The surface that this nanobody covered on its target, a YjgF-like protein from leotiomyceta, was built from loops. A proline-rich stretch near the N-terminus, a middle loop mixing charged residues with threonines and hydrophobic side chains, and a loop near the C-terminus each supplied part of it.

Target sequence: MASQLINPSTVHPPRPTYSHIQTIQISPTSTLVTIAGQIGMEPETKTVPSTFAGQVQVALANLGRCLAAVGATPANIIKTTHFVVNLDPQDTSRAEAYLKFIGDHRPPSTLLGVAALADPNLLYEVEAMAIVHH

Starting nanobody sequence: EVQLLESGGGEVQPGGSLRLSCAASGFTFSDYPISWYRQAPGKQREWVSTIYPDGGTEYAESVKGRFTISRDNAKNTLYLQMSSLRAEDTAVYYCAKGKDPSGIITEDELSWGQGTLVTVKP

Folding the sequences together gives this model.
Amino acid sequence: MASQLINPSTVHPPRPTYSHIQTIQISPTSTLVTIAGQIGMEPETKTVPSTFAGQVQVALANLGRCLAAVGATPANIIKTTHFVVNLDPQDTSRAEAYLKFIGDHRPPSTLLGVAALADPNLLYEVEAMAIVHH
Amino acid sequence: EVQLLESGGGEVQPGGSLRLSCAASGFTFSDYPISWYRQAPGKQREWVSTIYPDGGTEYAESVKGRFTISRDNAKNTLYLQMSSLRAEDTAVYYCAKGKDPSGIITEDELSWGQGTLVTVKP
Repeated sequence: MASQLINPSTVHPPRPTYSHIQTIQISPTSTLVTIAGQIGMEPETKTVPSTFAGQVQVALANLGRCLAAVGATPANIIKTTHFVVNLDPQDTSRAEAYLKFIGDHRPPSTLLGVAALADPNLLYEVEAMAIVHH
Repeated sequence: EVQLLESGGGEVQPGGSLRLSCAASGFTFSDYPISWYRQAPGKQREWVSTIYPDGGTEYAESVKGRFTISRDNAKNTLYLQMSSLRAEDTAVYYCAKGKDPSGIITEDELSWGQGTLVTVKP
């Protein structure tokens, strides 16, 4: 089974413990894509926005860059999981940004409030799985 | 108060080498990740490299294999050894630190030096 680990130059470098993307060809015409949790880090400056809404925007953009690196779009997503520090049910900024990102597609999605992410300045993280047909 | 002072810039031929230094004061240098950034004329600032307290290093793809970041904690000094310089490396180079010892820096919390100009002649 063909498998590849990919770290696109359009996103920040990963920590040494993981890769951003793995592809595994699962049939002659289909490739499974798994994407590590994306954070709101700007690739050019290697900084995160100070606001939750800003971090969501950049994290979803980074997820889109990972998808594009393997010939996918958000329409290829089959699962997302969203991790939010201090989840506020009244804050619509994540839902609004996600709906714009995902378009008309409605894959299974999990939203979790978490106590912390890997760094105290991180407020949002999103991971995804996708299938690319070729 | 946090102070960062870059030096070592100058003019160099393509393929040449330079070593930049950043003298730091006003914080516990050894506890912080410290970074190099650069800004070419008319362009936005871009990240170049970071060195962490544990000695780990990261590089932007455009400089990987050509630049080496290092630190001397006894002298509170950050270095950038640049080799195989190209025209696109022409920029003002800055050292920077975030507000916290964490590895993740928010966009509004960078402390900057004054910069040192590197010019790679055509």

All structures and binding effects here were computed, not measured, and may be mistaken. Residues are numbered sequentially along each chain, without an antibody numbering scheme.

In the starting model, the binder's framework residues Tyr37 and Trp47 lay against the middle loop, CDR2 met the same loop, and CDR3 reached both the middle and C-terminal loops. Each mutant was made from the best design so far, called the working design, and compared with it.

The mutation E58R reversed the charge of binder Glu58, a CDR2 residue that formed a salt bridge with target Lys46. The predicted consequence for complex formation was a loss. The mutant could not be placed reliably on the target, so its contacts were unknown, but arginine probably turned an attraction to the lysine into repulsion.

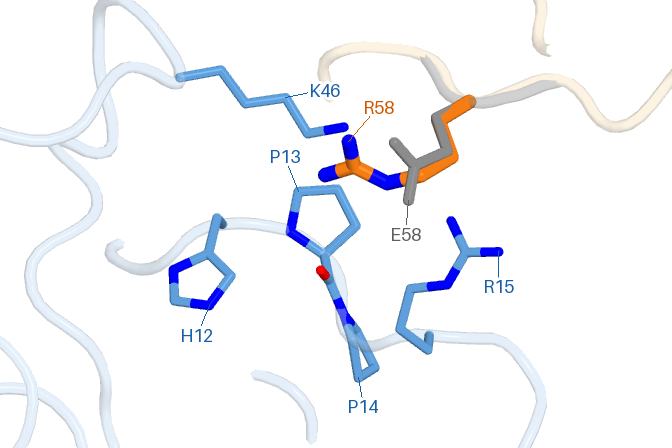
E58R laid onto the earlier design's pose, with the old side chain in gray, the new one in orange, and target His12, Pro13, Pro14, Arg15 and Lys46 in blue. Throughout, dashed lines are the polar contacts of just the one model drawn; the text follows the consensus of the predictions, so the two can differ.

E58D kept the negative charge that paired with target Lys46 but shortened the side chain by one carbon. This mutant was expected to bind less avidly than the working design, and Glu58 stayed. No dependable model of the complex emerged. Read alongside the arginine result, this suggested that the salt bridge needed glutamate's reach as well as its charge.

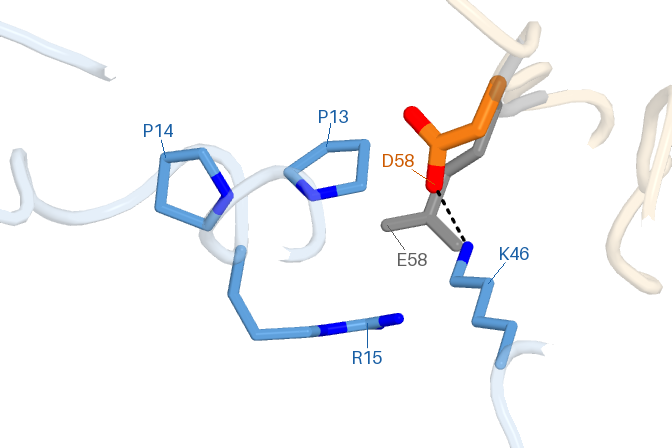
E58D, shown with target Pro13, Pro14, Arg15 and Lys46.

T50Y put a large aromatic ring in place of binder Thr50, a CDR2 residue with no consistent target contact. With this mutation, the nanobody was predicted to bind less strongly. Its position on the target became uncertain. The ring may have crowded the target's middle loop or neighbouring binder side chains, although the contacts offered no direct explanation.

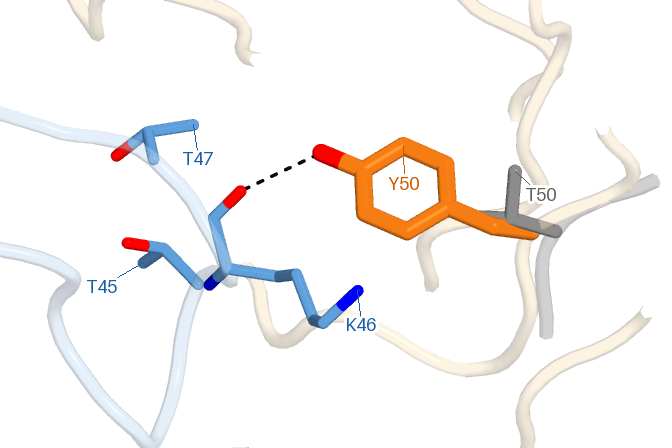
T50Y beside target Thr45, Lys46 and Thr47.

In CDR3, S102Y replaced a small serine that rested against target Pro120. The mutation was computed to be a loss for binding. No trustworthy binding arrangement was found, and one plausible reading was that tyrosine was too bulky for a place where CDR3 came close to the C-terminal loop.

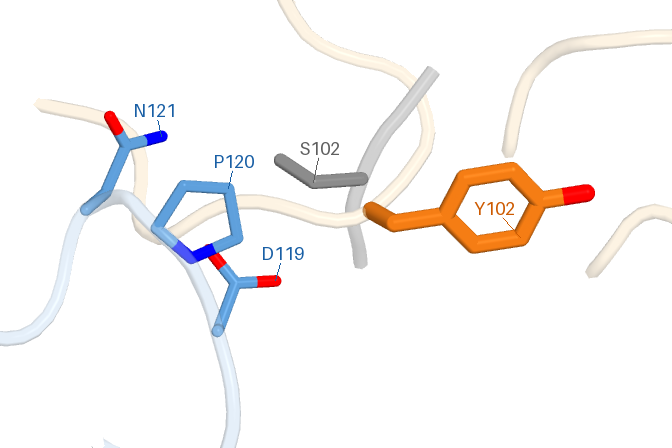
S102Y laid onto the earlier design's pose, with target Asp119, Pro120 and Asn121.

Y59M exchanged binder Tyr59, a CDR2 residue that only grazed target Pro13, for flexible methionine. The prediction made it a likely setback, and the starting sequence remained the working design. The mutant had no well-defined placement. So faint a contact hardly explained the result, though the tyrosine may have helped support the binder's own structure.

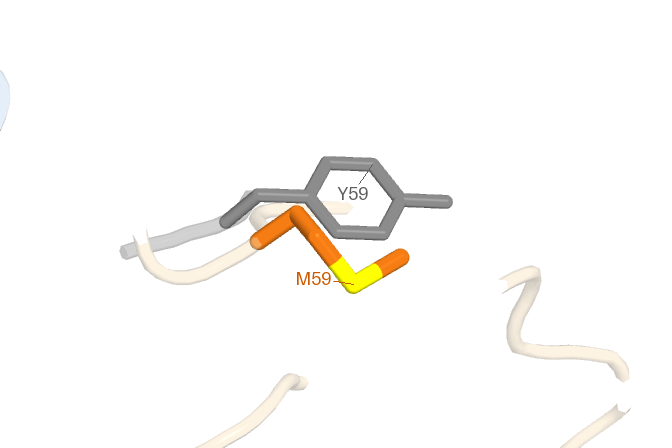
Y59M, with no target residue close enough to be drawn.

T106V swapped a hydroxyl for a methyl group at binder Thr106, which sat in CDR3 against target Val48 and Asn121. The mutant was predicted to bind far more tightly, and it became the working design. Val106 lay against target Ser50 and Asn121. Nearby, binder Glu107 gained contact with target Val48, while binder Ser102 lost its contact with Pro120. Threonine and valine have nearly the same branched shape, so the gain probably came from polarity: a hydroxyl is costly to shield from water unless it finds a hydrogen-bond partner, whereas a methyl group is readily buried.

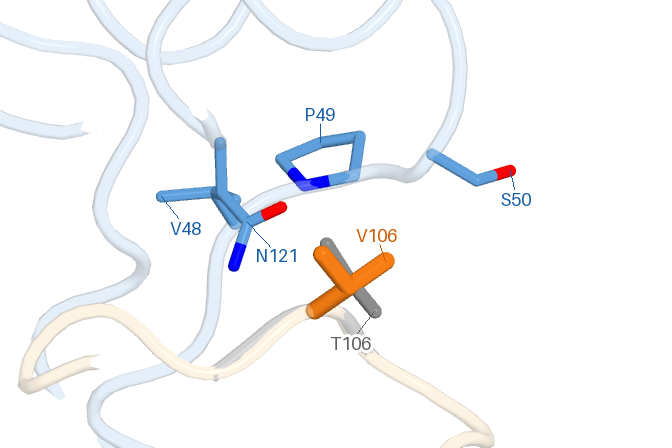
T106V among target Val48, Pro49, Ser50 and Asn121.

I104K introduced a positive charge at binder Ile104. This CDR3 residue nestled among target Met41, Val48, Asp119, Asn121 and Leu122, and its backbone hydrogen-bonded to Asn121. The computed effect on complex formation was a large loss. No reliable complex was obtained. Despite the nearby aspartate, much of this pocket was hydrophobic, and burying a charge there was probably expensive.

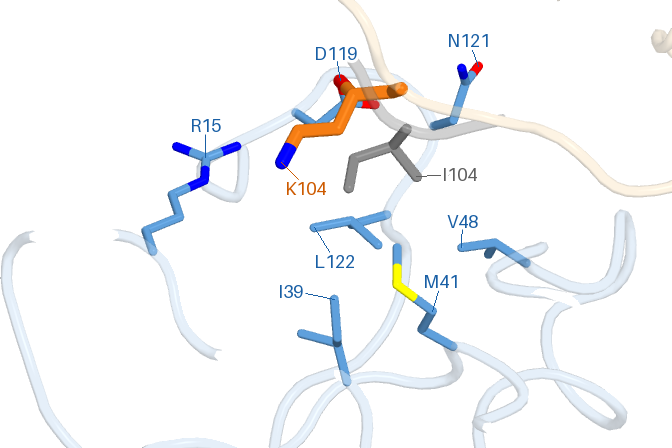
I104K with target Met41, Val48, Asp119, Asn121 and Leu122 around it.

I104N replaced the same pocket-filling isoleucine with asparagine, which is uncharged and fairly similar in size. This mutant was expected to bind far less avidly than the working design. It too lacked a convincing placement, suggesting that even a neutral polar group was poorly suited to the target's methionine, valine and leucine side chains.

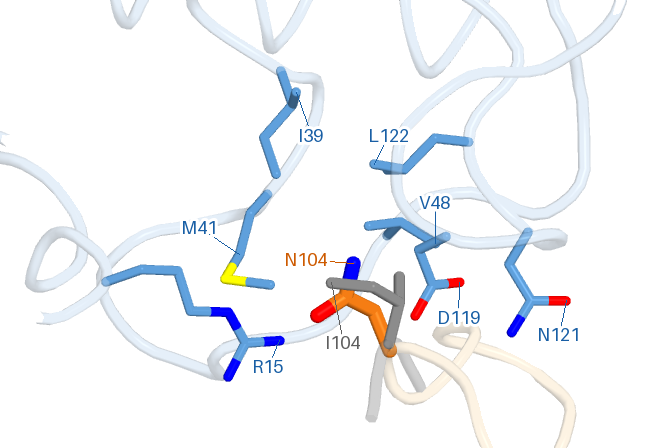
I104N, shown with target Ile39, Met41, Val48, Asp119, Asn121 and Leu122.

I104V trimmed one carbon from the isoleucine lying between target Met41, Val48 and Leu122. So mutated, the nanobody was predicted to bind more strongly, and I104V joined T106V in the working design. Val104 touched all the same target residues, and its backbone now hydrogen-bonded to Asp119 as well as Asn121. The smaller hydrophobic group may have let the loop settle more comfortably. The gain came even though binder Glu46 now lay close to the like-charged target Glu44.

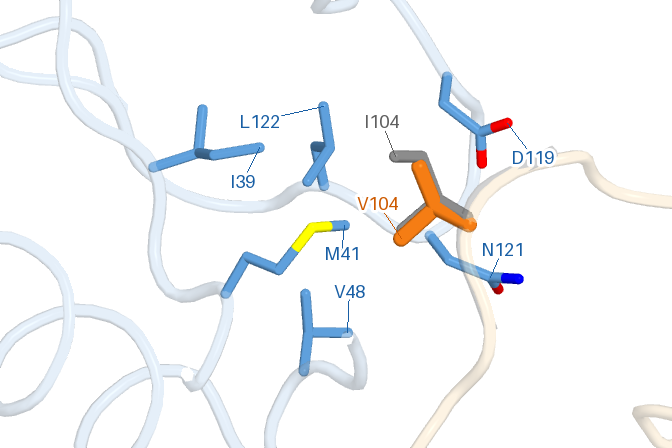
I104V among target Ile39, Met41, Val48, Asp119, Asn121 and Leu122.

V104H put an imidazole ring in place of the valine that now occupied this pocket between the middle and C-terminal loops. It was modelled as a large loss for binding, and Val104 was kept. The mutant's contacts could not be assigned with confidence. Histidine is both wider and more polar than valine, so the whole series at this position fitted a preference for a compact aliphatic side chain.

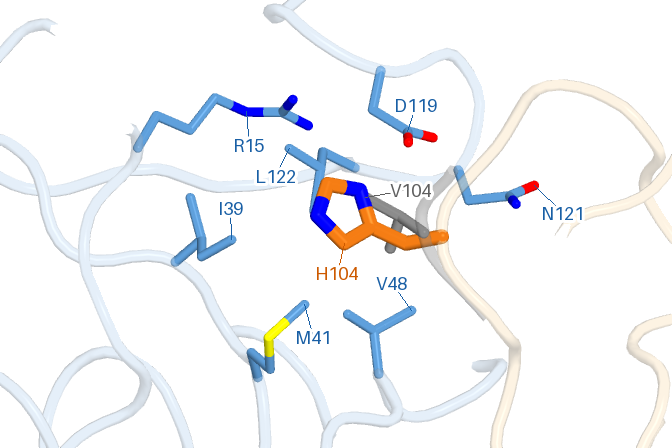
V104H with target Met41, Val48, Asp119, Asn121 and Leu122 nearby.

D100L made a hydrophobic residue of binder Asp100, which lay in CDR3 and just brushed target Asn121. By the prediction, this was likely a setback. Leu100 found no lasting contact with the target. The interface said little about the cause, but the aspartate may have helped shape CDR3, or the leucine may have been left exposed to water.

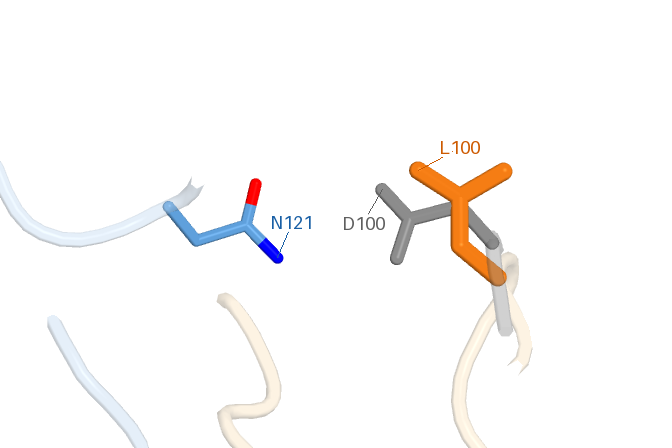
D100L near target Asn121.

G103P placed rigid proline at binder Gly103, whose backbone hydrogen-bonded to target Asp119. It made essentially no difference to predicted complex formation and was not carried forward. Pro103, which has no backbone NH to donate, only skimmed Asp119, and the backbone bond from binder Val104 to that residue also disappeared. Binder Glu46, however, was no longer close to target Glu44. Reduced repulsion or a stiffer loop may have offset the lost hydrogen bonds.

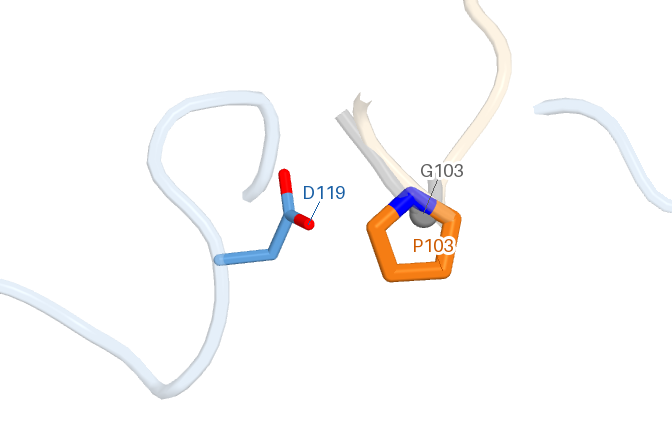
G103P beside target Asp119.

Y59L returned to the CDR2 tyrosine at the fringe of target Pro13, this time with leucine. The mutant was expected to bind about as well as the working design, which kept Tyr59. Leu59 made no regular target contact, so the aromatic ring seemed dispensable. Branched leucine may have supported the binder better than flexible methionine, but the two were tested in different working designs and were not strictly comparable.

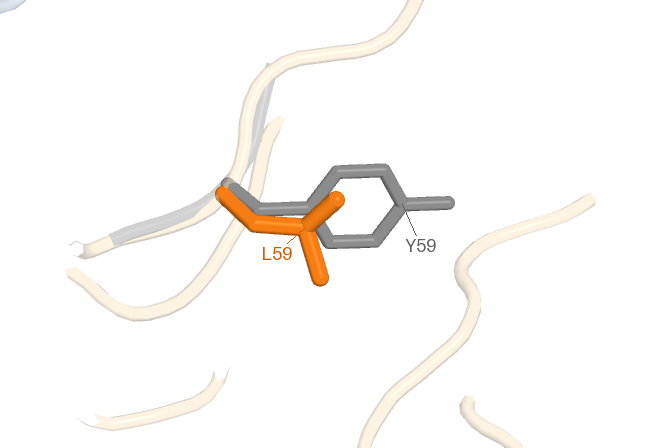
Y59L, with no target residue within drawing distance.

I105Q put a polar amide at binder Ile105 in CDR3. The isoleucine side chain leaned on target Thr47, while its backbone hydrogen-bonded to the backbone of Val48. With glutamine, the nanobody was predicted to bind about as strongly, and the mutation was not kept. The backbone bond survived, the Thr47 contact was lost, and binder Glu46 no longer approached target Glu44. This position apparently tolerated polarity because much of its contribution came through the main chain.

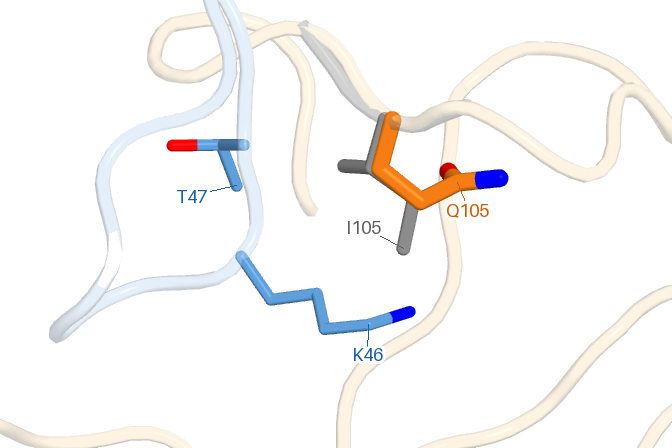
I105Q next to target Lys46 and Thr47.

I105F replaced the same isoleucine, still resting on target Thr47, with phenylalanine. This was a computed gain for binding, and it entered the working design alongside I104V and T106V. Phe105 retained the main-chain bond to target Val48 but, like glutamine, showed no steady packing against Thr47. The contacts therefore did not explain the gain. The ring might have steadied CDR3 within the binder itself.

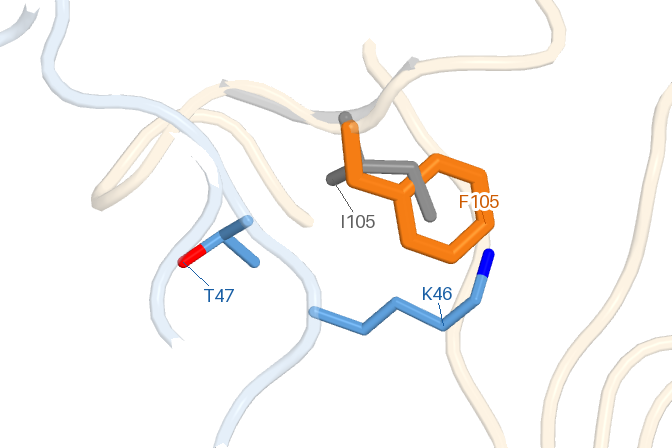
I105F next to target Lys46 and Thr47.

L110Y enlarged binder Leu110, a CDR3 residue in marginal contact with target Thr47. The prediction pointed to a setback, so leucine stayed. Tyr110 did pack against Thr47, and the close approach of binder Glu46 to target Glu44 disappeared. Both changes looked favorable and neither accounted for the outcome, a reminder that added contact need not mean a better design.

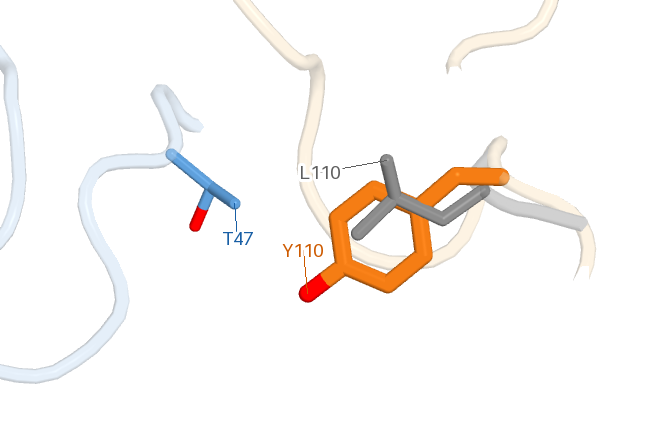
L110Y near target Thr47.

E107T substituted a short, neutral side chain at binder Glu107, a CDR3 residue joined to target Val48 by a hydrogen bond between their backbones. The mutant was predicted to bind much like the working design and was not adopted. Thr107 kept that bond and added hydrogen bonds to target Thr47 and the Val48 backbone, while binder Gln44 came against target Glu44. The new polar bonds may have done little more than replace bonds to water.

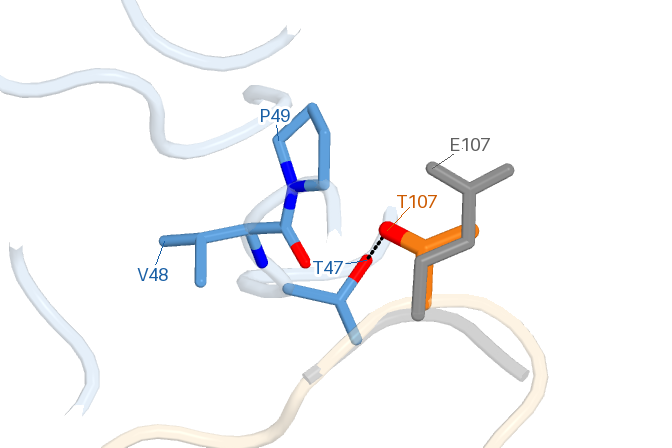
E107T with target Thr47, Val48 and Pro49.

The best design overall was I104V/I105F/T106V. It was predicted to bind far better than the starting nanobody, and its interface was modelled with confidence.

Final sequence: EVQLLESGGGEVQPGGSLRLSCAASGFTFSDYPISWYRQAPGKQREWVSTIYPDGGTEYAESVKGRFTISRDNAKNTLYLQMSSLRAEDTAVYYCAKGKDPSGVFVEDELSWGQGTLVTVKP

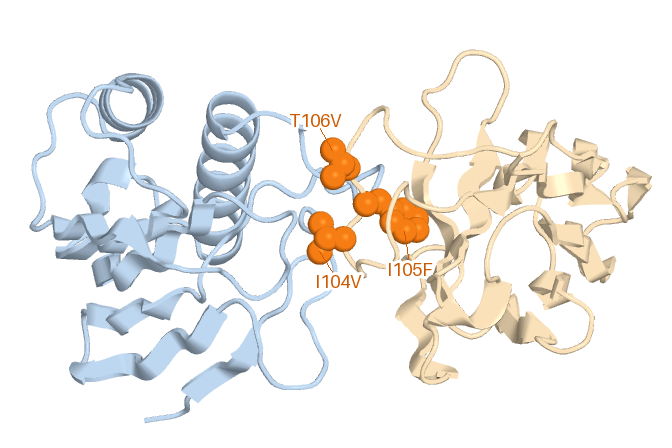
The whole final complex, with the target in pale blue, the binder in pale orange and the side chains of I104V/I105F/T106V as orange spheres.

Taken together, the predictions favored a binder that laid a short hydrophobic stretch of CDR3 across the target's middle and C-terminal loops. Position 104 needed a compact aliphatic side chain for the pocket around target Met41, Val48 and Leu122, with valine the best of those tried. Position 106 strongly favored valine over threonine against target Ser50 and Asn121. Positions 105 and 107 held target Val48 through their backbones and allowed more side-chain variety, although phenylalanine did best at 105.

Outside CDR3, the predictions favored glutamate at binder position 58 to pair with target Lys46. Framework Tyr37 and Trp47 also lay against the middle loop in the final model, but were never varied. The changes to avoid were, above all, polar or charged side chains at 104, along with a shorter or oppositely charged residue at 58, tyrosine at 50, 102 or 110, methionine at 59 and leucine at 100.